Nanobody design against a Roseomonas KTSC domain-containing protein

The target is a KTSC domain-containing protein from Roseomonas, possibly just one domain of it. The modelled site spans several strands and nearby loops, mixing hydrophobic and charged side chains.

Target sequence: MPQLNSSAIERIEHDPGSSLLAVWFRQESGRQRGPYLFQGVPRMLYEEFARSPSPGSFYNRRIKDRFRIAAWTDDPAGASLPGP

Starting nanobody (VHH) sequence: QVQLVESGGGLVQAGASLRLSCAASGSIDISTVRQMGWYRQAPGKQRELVAAIASDNGKTNYADSVKGRFTISRDRAKNMVYLQMNSLKPEDTAVYYCNFMVIIDNRIRASWGQGTQVTVSS

Predicted starting complex, target first:
């Protein structure tokens, strides 16, 4: 898909007590999607993600489909995980 | 500021049931709460998710080790969350913590209770 950069990672946050990783995406339209909550993400992996020069690639290689998504409320648009 | 108080823990024999309750009090904007849940921590182990329920649609998520034995539920009118724990095993021994996860200004904020001890003897 030639439009892999149509959704960019806008922000990430991590809660050490719960090991939850939150990821917000931004679509080409400028619309924010998320946050999407990933369970069981170690603090060290979050720190690697936060320092990555290529966050989208990091997400696809190390986060996507590797951690269970926390229970989630459907939102009006992009309620499911964003597809690369 | 929200305060979370757990209750319902105790010492029980393997095979028994317990129901944990978590009461939320104080000023809370329920529209900012994304997840309510239960975590547990055994001595020498990391805190782990037990069960979570999404605030808006009620979808649930469980640790594999408790599926089929534990059930999370909520009473939205009373700001209560519950954990029904059936067929308890010694491996379930831990301090159980209630957690409300809020999102404010694109930041995660967690509220935690003080914890309630659950001890399951063989």
């Amino acid at each position: 898909m030639p439009q892999l950069n149509s959704s960019a990672i806008e922000r990430i946050e991590h809660d050490p007590g719960s090991s939850l990783l939150a990821v917000w995406f931004r679509q080409e339209s400028g619309r924010q999607r998320g946050p999407y909550l990933f369970q069981g993400v170690p603090r060290m992996l979050y720190e690697e993600f936060a320092r990555s020069p290529s966050p989208g690639s990091f997400y696809n290689r190390r986060i996507k489909d590797r951690f269970r998504i926390a229970a989630w409320t459907d939102d009006p648009a992009g309620a499911s995980l964003p597809g690369p | 500021q929200v305060q979370l108080v757990e209750s319902g823990g105790g010492l029980v024999q393997a095979g028994a049931s317990l129901r944990l309750s978590c009461a939320a009090s104080g000023s809370i904007d329920i529209s900012t709460v994304r997840q309510m849940g239960w975590y547990r921590q055994a001595p020498g182990k990391q805190r782990e998710l037990v069960a979570a329920i999404a605030s808006d649609n009620g979808k649930t998520n469980y640790a594999d080790s408790v599926k089929g034995r534990f059930t999370i539920s909520r009473d939205r009118a009373k700001n209560m969350v519950y954990l029904q724990m059936n067929s308890l095993k010694p491996e379930d021994t831990a301090v159980y913590y209630c957690n409300f996860m809020v999102i404010i200004d694109n930041r995660i904020r967690a509220s935690w209770g003080q914890g309630t001890q659950v001890t399951v003897s063989s």

Nothing here is measured; all structures and outcomes are computed. Numbering is sequential along each chain, not by an antibody scheme. Mutations are always in the binder, and each variant is built on and compared with the template, the best design so far.

The first variant carries Asn61Tyr in CDR2. The starting design has no reliable pose, so Asn61 has no assignable contacts. The mutation is predicted to be harmless but brings no gain, and is not kept. Tyr61 rests on target Arg68, a common aromatic–arginine pairing that seems insufficient here.

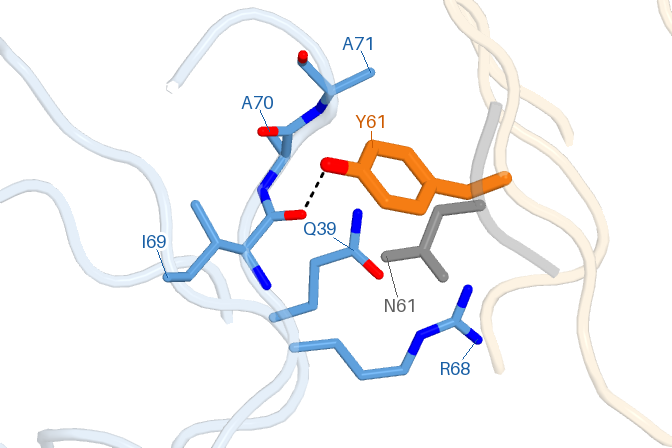
Asn61Tyr near target Gln39 and Arg68, with the old side chain gray, the new one orange and target residues blue. In every panel, a dashed line is a polar contact in that particular model; a bond that most other predictions lack is treated as absent in the text.

Asp56Ser removes a negative charge from CDR2, again with no known partner. Predicted binding is unchanged, and the template stays. The pose remains uncertain.

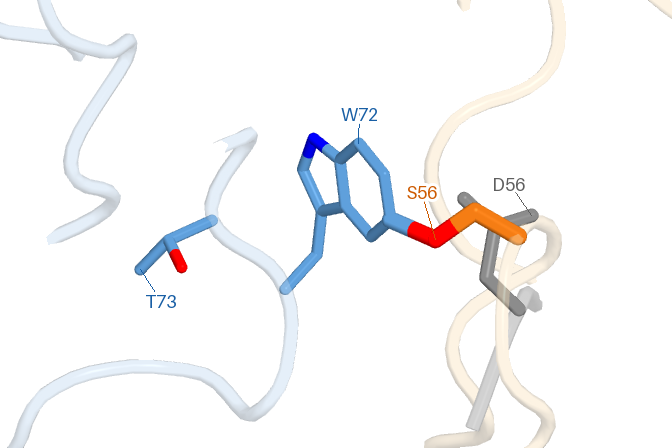
Asp56Ser beside target Trp72 and Thr73.

Ala54Tyr in CDR2 comes with Asn106Val and Arg107Asn in CDR3, all at positions without defined contacts. The combination is predicted to be harmful and is dropped. No dependable pose emerges to explain why.

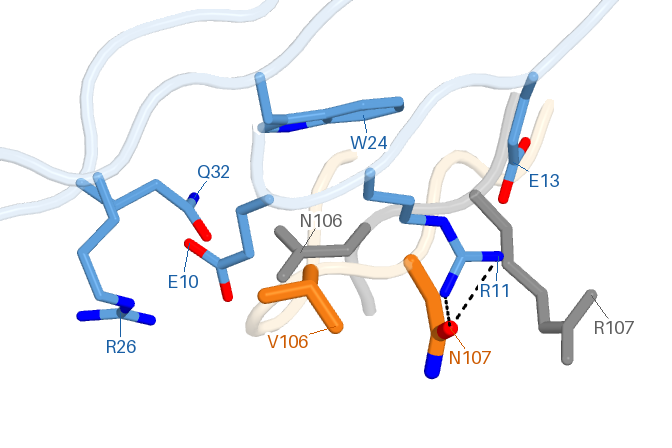
Asn106Val and Arg107Asn near target Arg11, Glu13 and Trp24.

Arg34His in CDR1 joins Asn106Ile and Arg107His in CDR3, where the original contacts are likewise unknown. Together they are predicted to diminish binding and are discarded, with the pose still unresolved. Both triple variants replace Asn106 and Arg107, so one of these may matter, but neither variant isolates them.

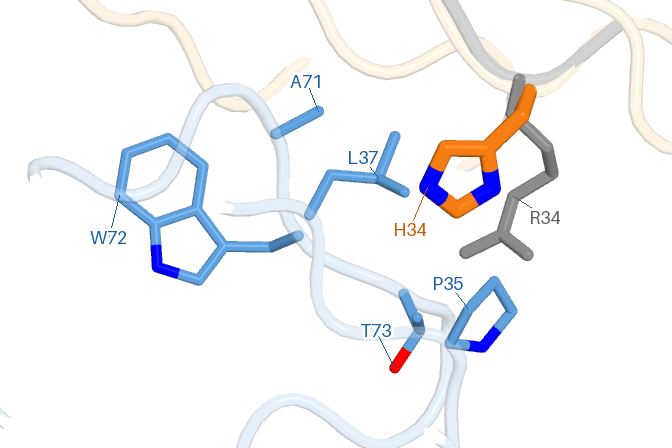
Arg34His near target Pro35, Leu37 and Trp72.

Gln35Leu replaces a polar CDR1 residue that has no assignable partner. It is predicted to boost binding, and this variant becomes the template. Leu35 lies against target Ala70 and Trp72 in a now credible pose, probably because leucine buries this hydrophobic surface more readily than an amide does.

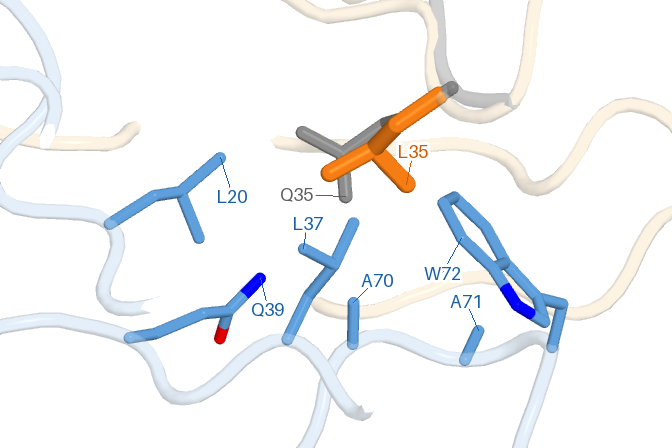
Gln35Leu among target Leu20, Leu37, Ala70 and Trp72.

Asn106Lys alters a CDR3 residue that touches target Trp24 and has a backbone hydrogen bond to target Arg11. The change is predicted to be tolerated, without benefit, so Asn106 stays. Lys106 forms a salt bridge with target Glu10, hydrogen-bonds to Gln32 and contacts Arg11 and Trp24. Meanwhile binder Arg34, Ala54 and Asp56 lose their packing against target Trp72, which may cancel the gain.

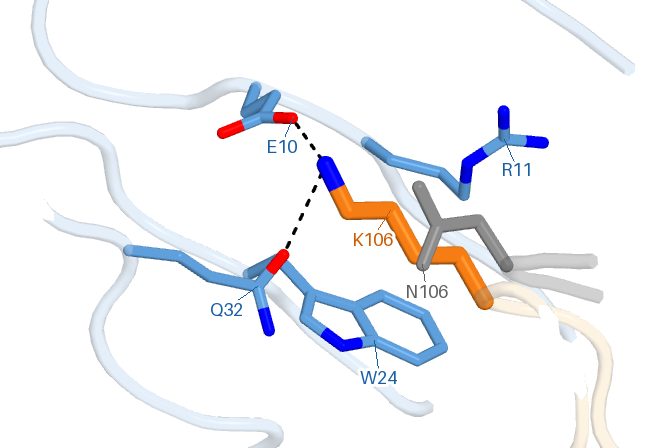
Asn106Lys with target Glu10, Arg11, Trp24 and Gln32.

Ile108Met changes a CDR3 residue lying across target Glu13, His14, Asp15 and Ala22, with a backbone hydrogen bond to Glu13. This is predicted to be advantageous and joins Leu35 in the template. Met108 keeps the same contacts, so they do not explain the gain; its flexible, unbranched chain may simply fit better. Elsewhere binder Leu49 meets target Gln39, while packing is lost from binder Ala54 and Asp56 to target Trp72, and from binder Arg107 to target Glu13.

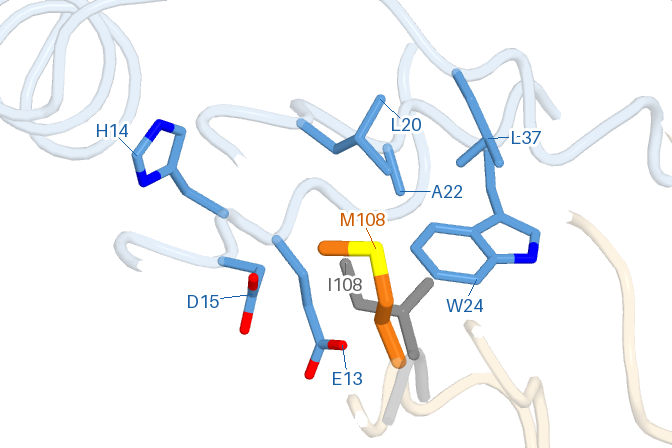
Ile108Met against target Glu13, His14, Asp15 and Ala22.

Asn57Leu replaces a CDR2 residue that grazes target Trp72. The predicted effect is neutral, and the template stands. Leu57 finds no lasting partner. Binder Asn106 gains a hydrogen bond to target Gln32, perhaps offsetting the loss of binder Leu35's contact with target Leu37 and binder Asp64's salt bridge to target Arg68.

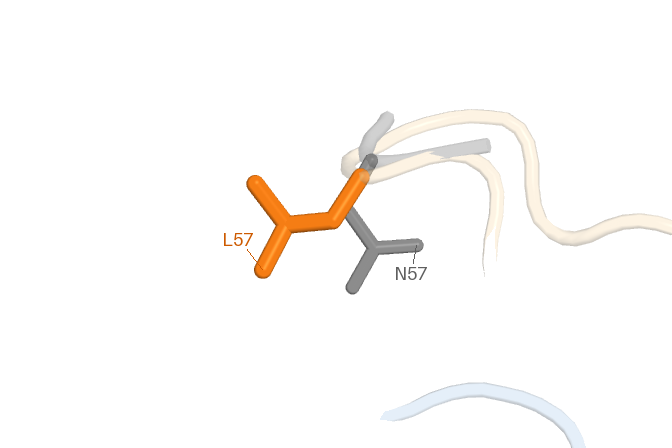
Asn57Leu, with the old binder laid onto the new pose and no target residue near enough to draw.

Asn61Thr revisits a CDR2 position that now contacts target Gln39. It is predicted to be harmless, though no better, and is left out. Thr61 touches both Gln39 and Arg68 of the target; as with tyrosine, reaching Arg68 appears to add little.

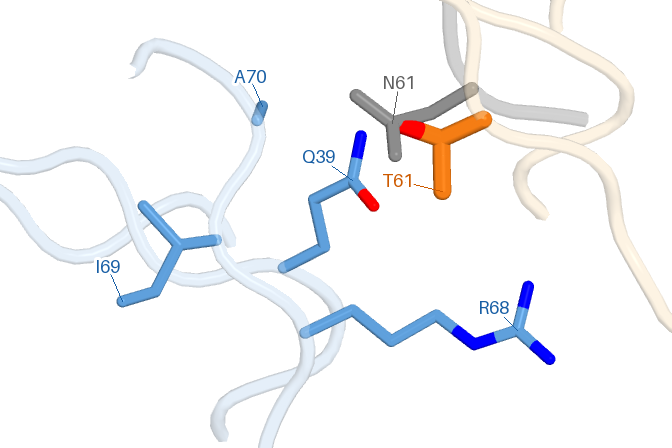
Asn61Thr near target Gln39 and Arg68.

Asp56Glu lengthens a CDR2 acid that sits against target Thr73. Predicted binding hardly moves, and Asp56 is retained. Glu56 only brushes target Trp72, apparently finding no partner for its charge.

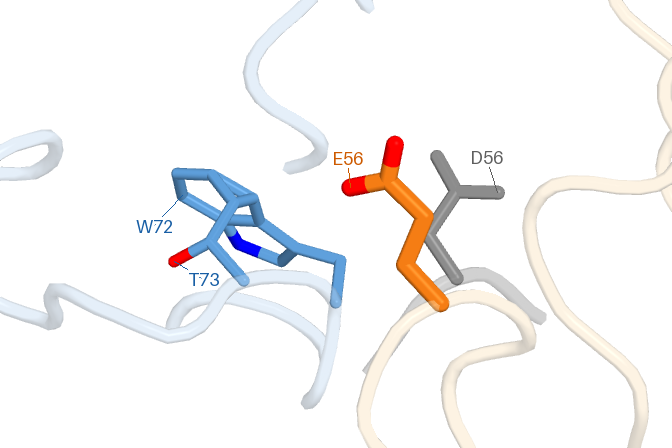
Asp56Glu beside target Trp72 and Thr73.

Asp56Asn instead neutralizes that neighbour of target Thr73. The mutation is predicted to be tolerated, leaving the template as it is. Asn56 skims target Thr73 and Asp74, which suggests a peripheral position where the negative charge matters little.

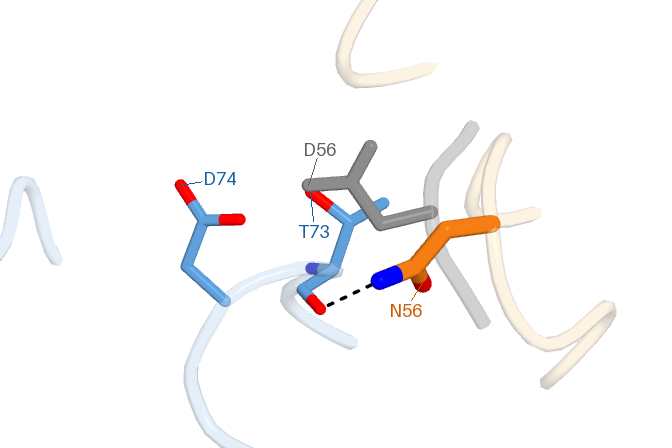
Asp56Asn beside target Thr73 and Asp74.

Arg34Lys and Leu35Trp in CDR1 are combined with Asn57Asp in CDR2. In the template, Arg34 grazes target Pro35 and Trp72, Leu35 rests on target Leu20 and Leu37, and Asn57 just reaches Trp72. The set is predicted to be damaging and is not adopted. Lys34 contacts target Thr73, Trp35 covers target Leu20, Gln39 and Ala70, and Asp57 has no stable contact. Target Gln39 gains a hydrogen bond from binder Asn61 but loses binder Leu49, and binder Asp64's salt bridge goes. Tryptophan's bulk or the new acid could be responsible, but their effects are not separated.

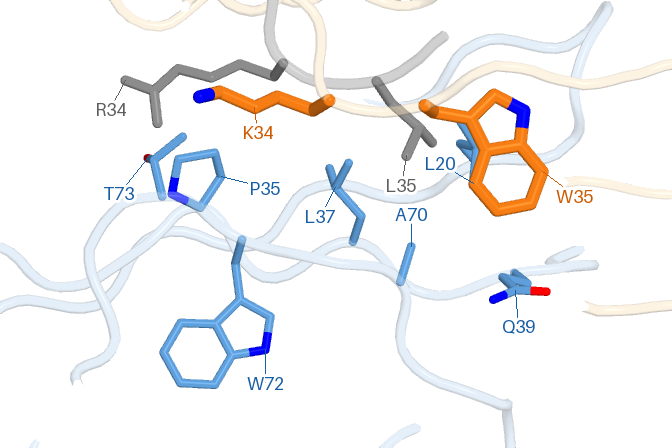
Leu35Trp and Arg34Lys near target Leu20, Gln39, Ala70 and Thr73.

Ile103Asp puts an acid in CDR3 where isoleucine leans on target Pro35. It is predicted to diminish binding sharply, so Ile103 stays. The binder no longer has a reliable pose. A likely reason is that a hydrophobic contact gives way to a charge that is costly to bury.

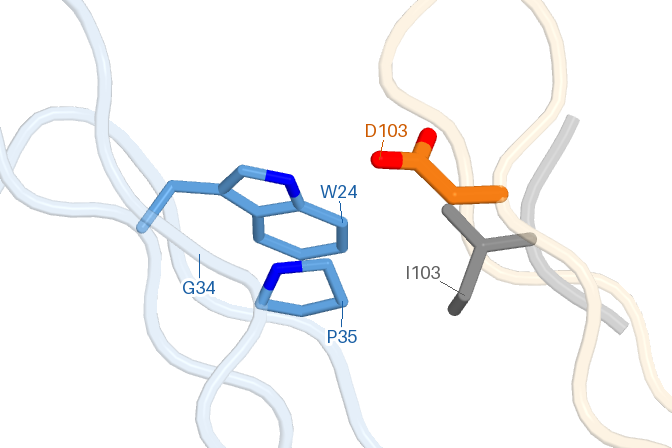
Ile103Asp near target Trp24, Gly34 and Pro35.

Arg34Ala in CDR1 accompanies Ala54Pro and Asp56Arg in CDR2. Beforehand, Arg34 lightly touches target Pro35 and Trp72, Ala54 grazes target Ala71, and Asp56 contacts target Thr73. The trio is predicted to boost binding greatly, and all three enter the template. Their own contacts are faint: Ala34 with target Leu37, Ala71 and Thr73, Pro54 with target Ala70 and Ala71, and Arg56 with target Pro76.

Larger changes occur around them. Binder Asn57 now packs against target Trp72 and pairs with it backbone to backbone, and framework Tyr39 hydrogen-bonds to the backbone of target Ser18. Binder Leu35 leaves target Leu37, and binder Asp64 loses its salt bridge. A smaller residue at 34 and a rigid proline may let CDR2 settle along the target strand, though no single mutation can be credited.

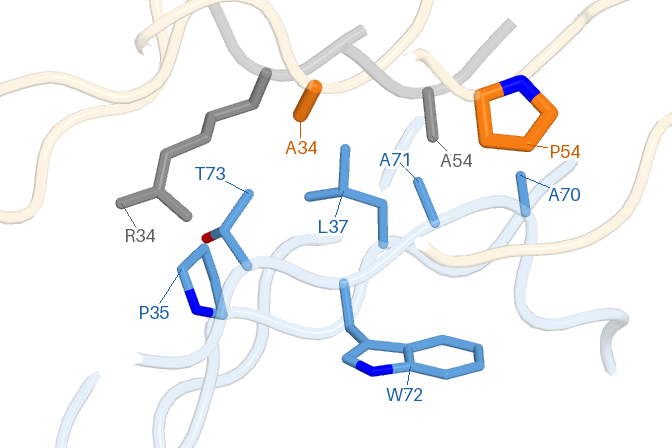
Arg34Ala and Ala54Pro near target Leu37, Ala70, Ala71 and Thr73.

Leu35Met changes the CDR1 residue now seated on target Leu20, Ala70 and Ala71. The swap is predicted to be harmful, and leucine remains. Met35 has the same partners, but binder Lys59 stops packing against target Arg68, as does binder Met108 against target Glu13. Leucine's branched shape may hold the wider interface in place better.

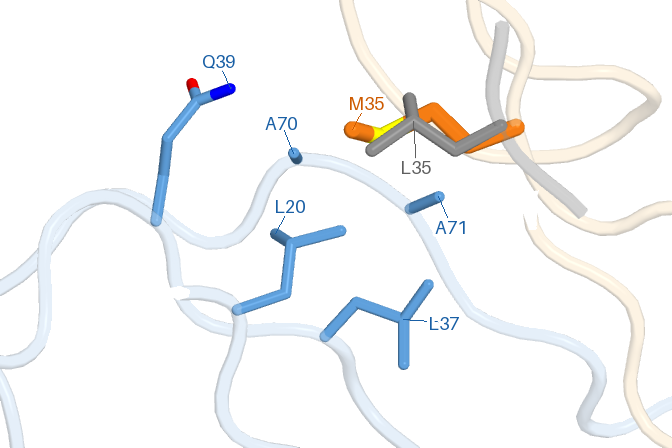
Leu35Met among target Leu20, Ala70 and Ala71.

Asn57Asp, this time alone, alters the CDR2 residue that lies against target Trp72 and hydrogen-bonds to its backbone through both main chain and side chain. It is predicted to be damaging and is set aside. Asp57 pairs instead with the backbone of target Ala71 and touches target Ala77. Binder Leu35 shifts from target Ala70 and Ala71 to Gln39, which loses binder Leu49, although binder Ala34 and Pro54 gain packing. Aspartate lacks the amide's hydrogen-bond donor, which may let the pairing slip.

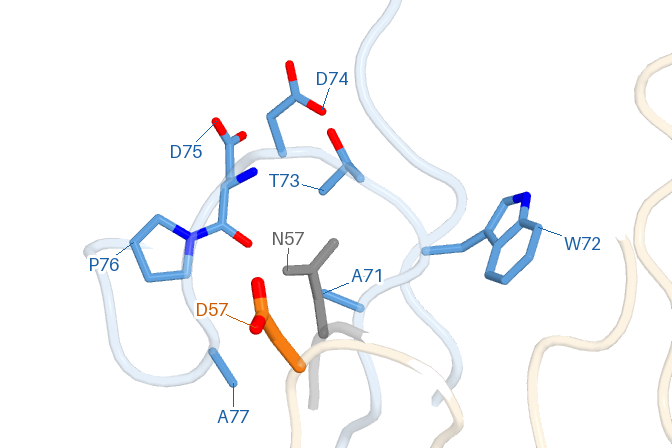
Asn57Asp near target Ala71, Trp72 and Ala77.

The best design overall carries Arg34Ala, Gln35Leu, Ala54Pro, Asp56Arg and Ile108Met. It is predicted to bind far better than the start, and its interface is modelled with confidence.

Final sequence: QVQLVESGGGLVQAGASLRLSCAASGSIDISTVALMGWYRQAPGKQRELVAAIPSRNGKTNYADSVKGRFTISRDRAKNMVYLQMNSLKPEDTAVYYCNFMVIIDNRMRASWGQGTQVTVSS

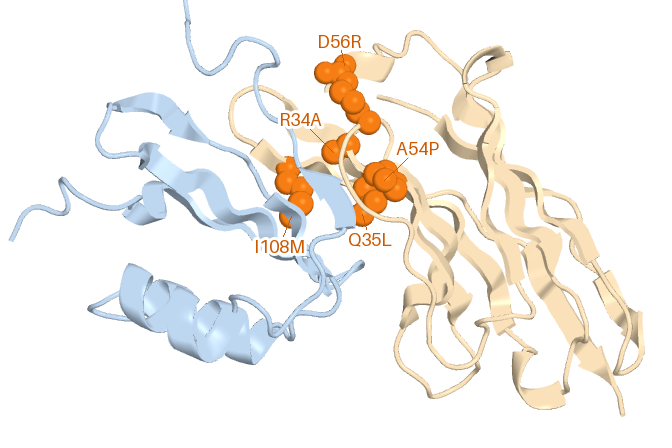
The final complex, with the target pale blue, the binder pale orange and side chains that differ from the start as orange spheres.

Against this target, the predictions favor medium-sized hydrophobic side chains supported by backbone hydrogen bonds. They place binder Leu35 on target Leu20, Ala70 and Ala71, binder Ile103 on target Pro35, and binder Met108 across target Glu13 to Asp15, Leu20 and Ala22. In CDR2, Asn57 and Lys59 pair with the backbones of target Trp72 and Ala70, and Ala34, Pro54 and Arg56 are favored as a set. In CDR3, Asn106 contacts target Arg11 and Trp24, and Arg107 forms a salt bridge with target Glu13 despite lying near the like-charged Arg11. Binder Met101 and framework Tyr39, Leu49 and Trp112 add contacts whose importance is untested.

The predictions argue against an acid at 103, an acid at 57 once the backbone pairing has formed, and glutamine or methionine at 35. Less certainly, they disfavor tryptophan at 35 and replacing Asn106 and Arg107 together. The single mutations tried at 56, 61 and 106 make little predicted difference, even when they add contacts.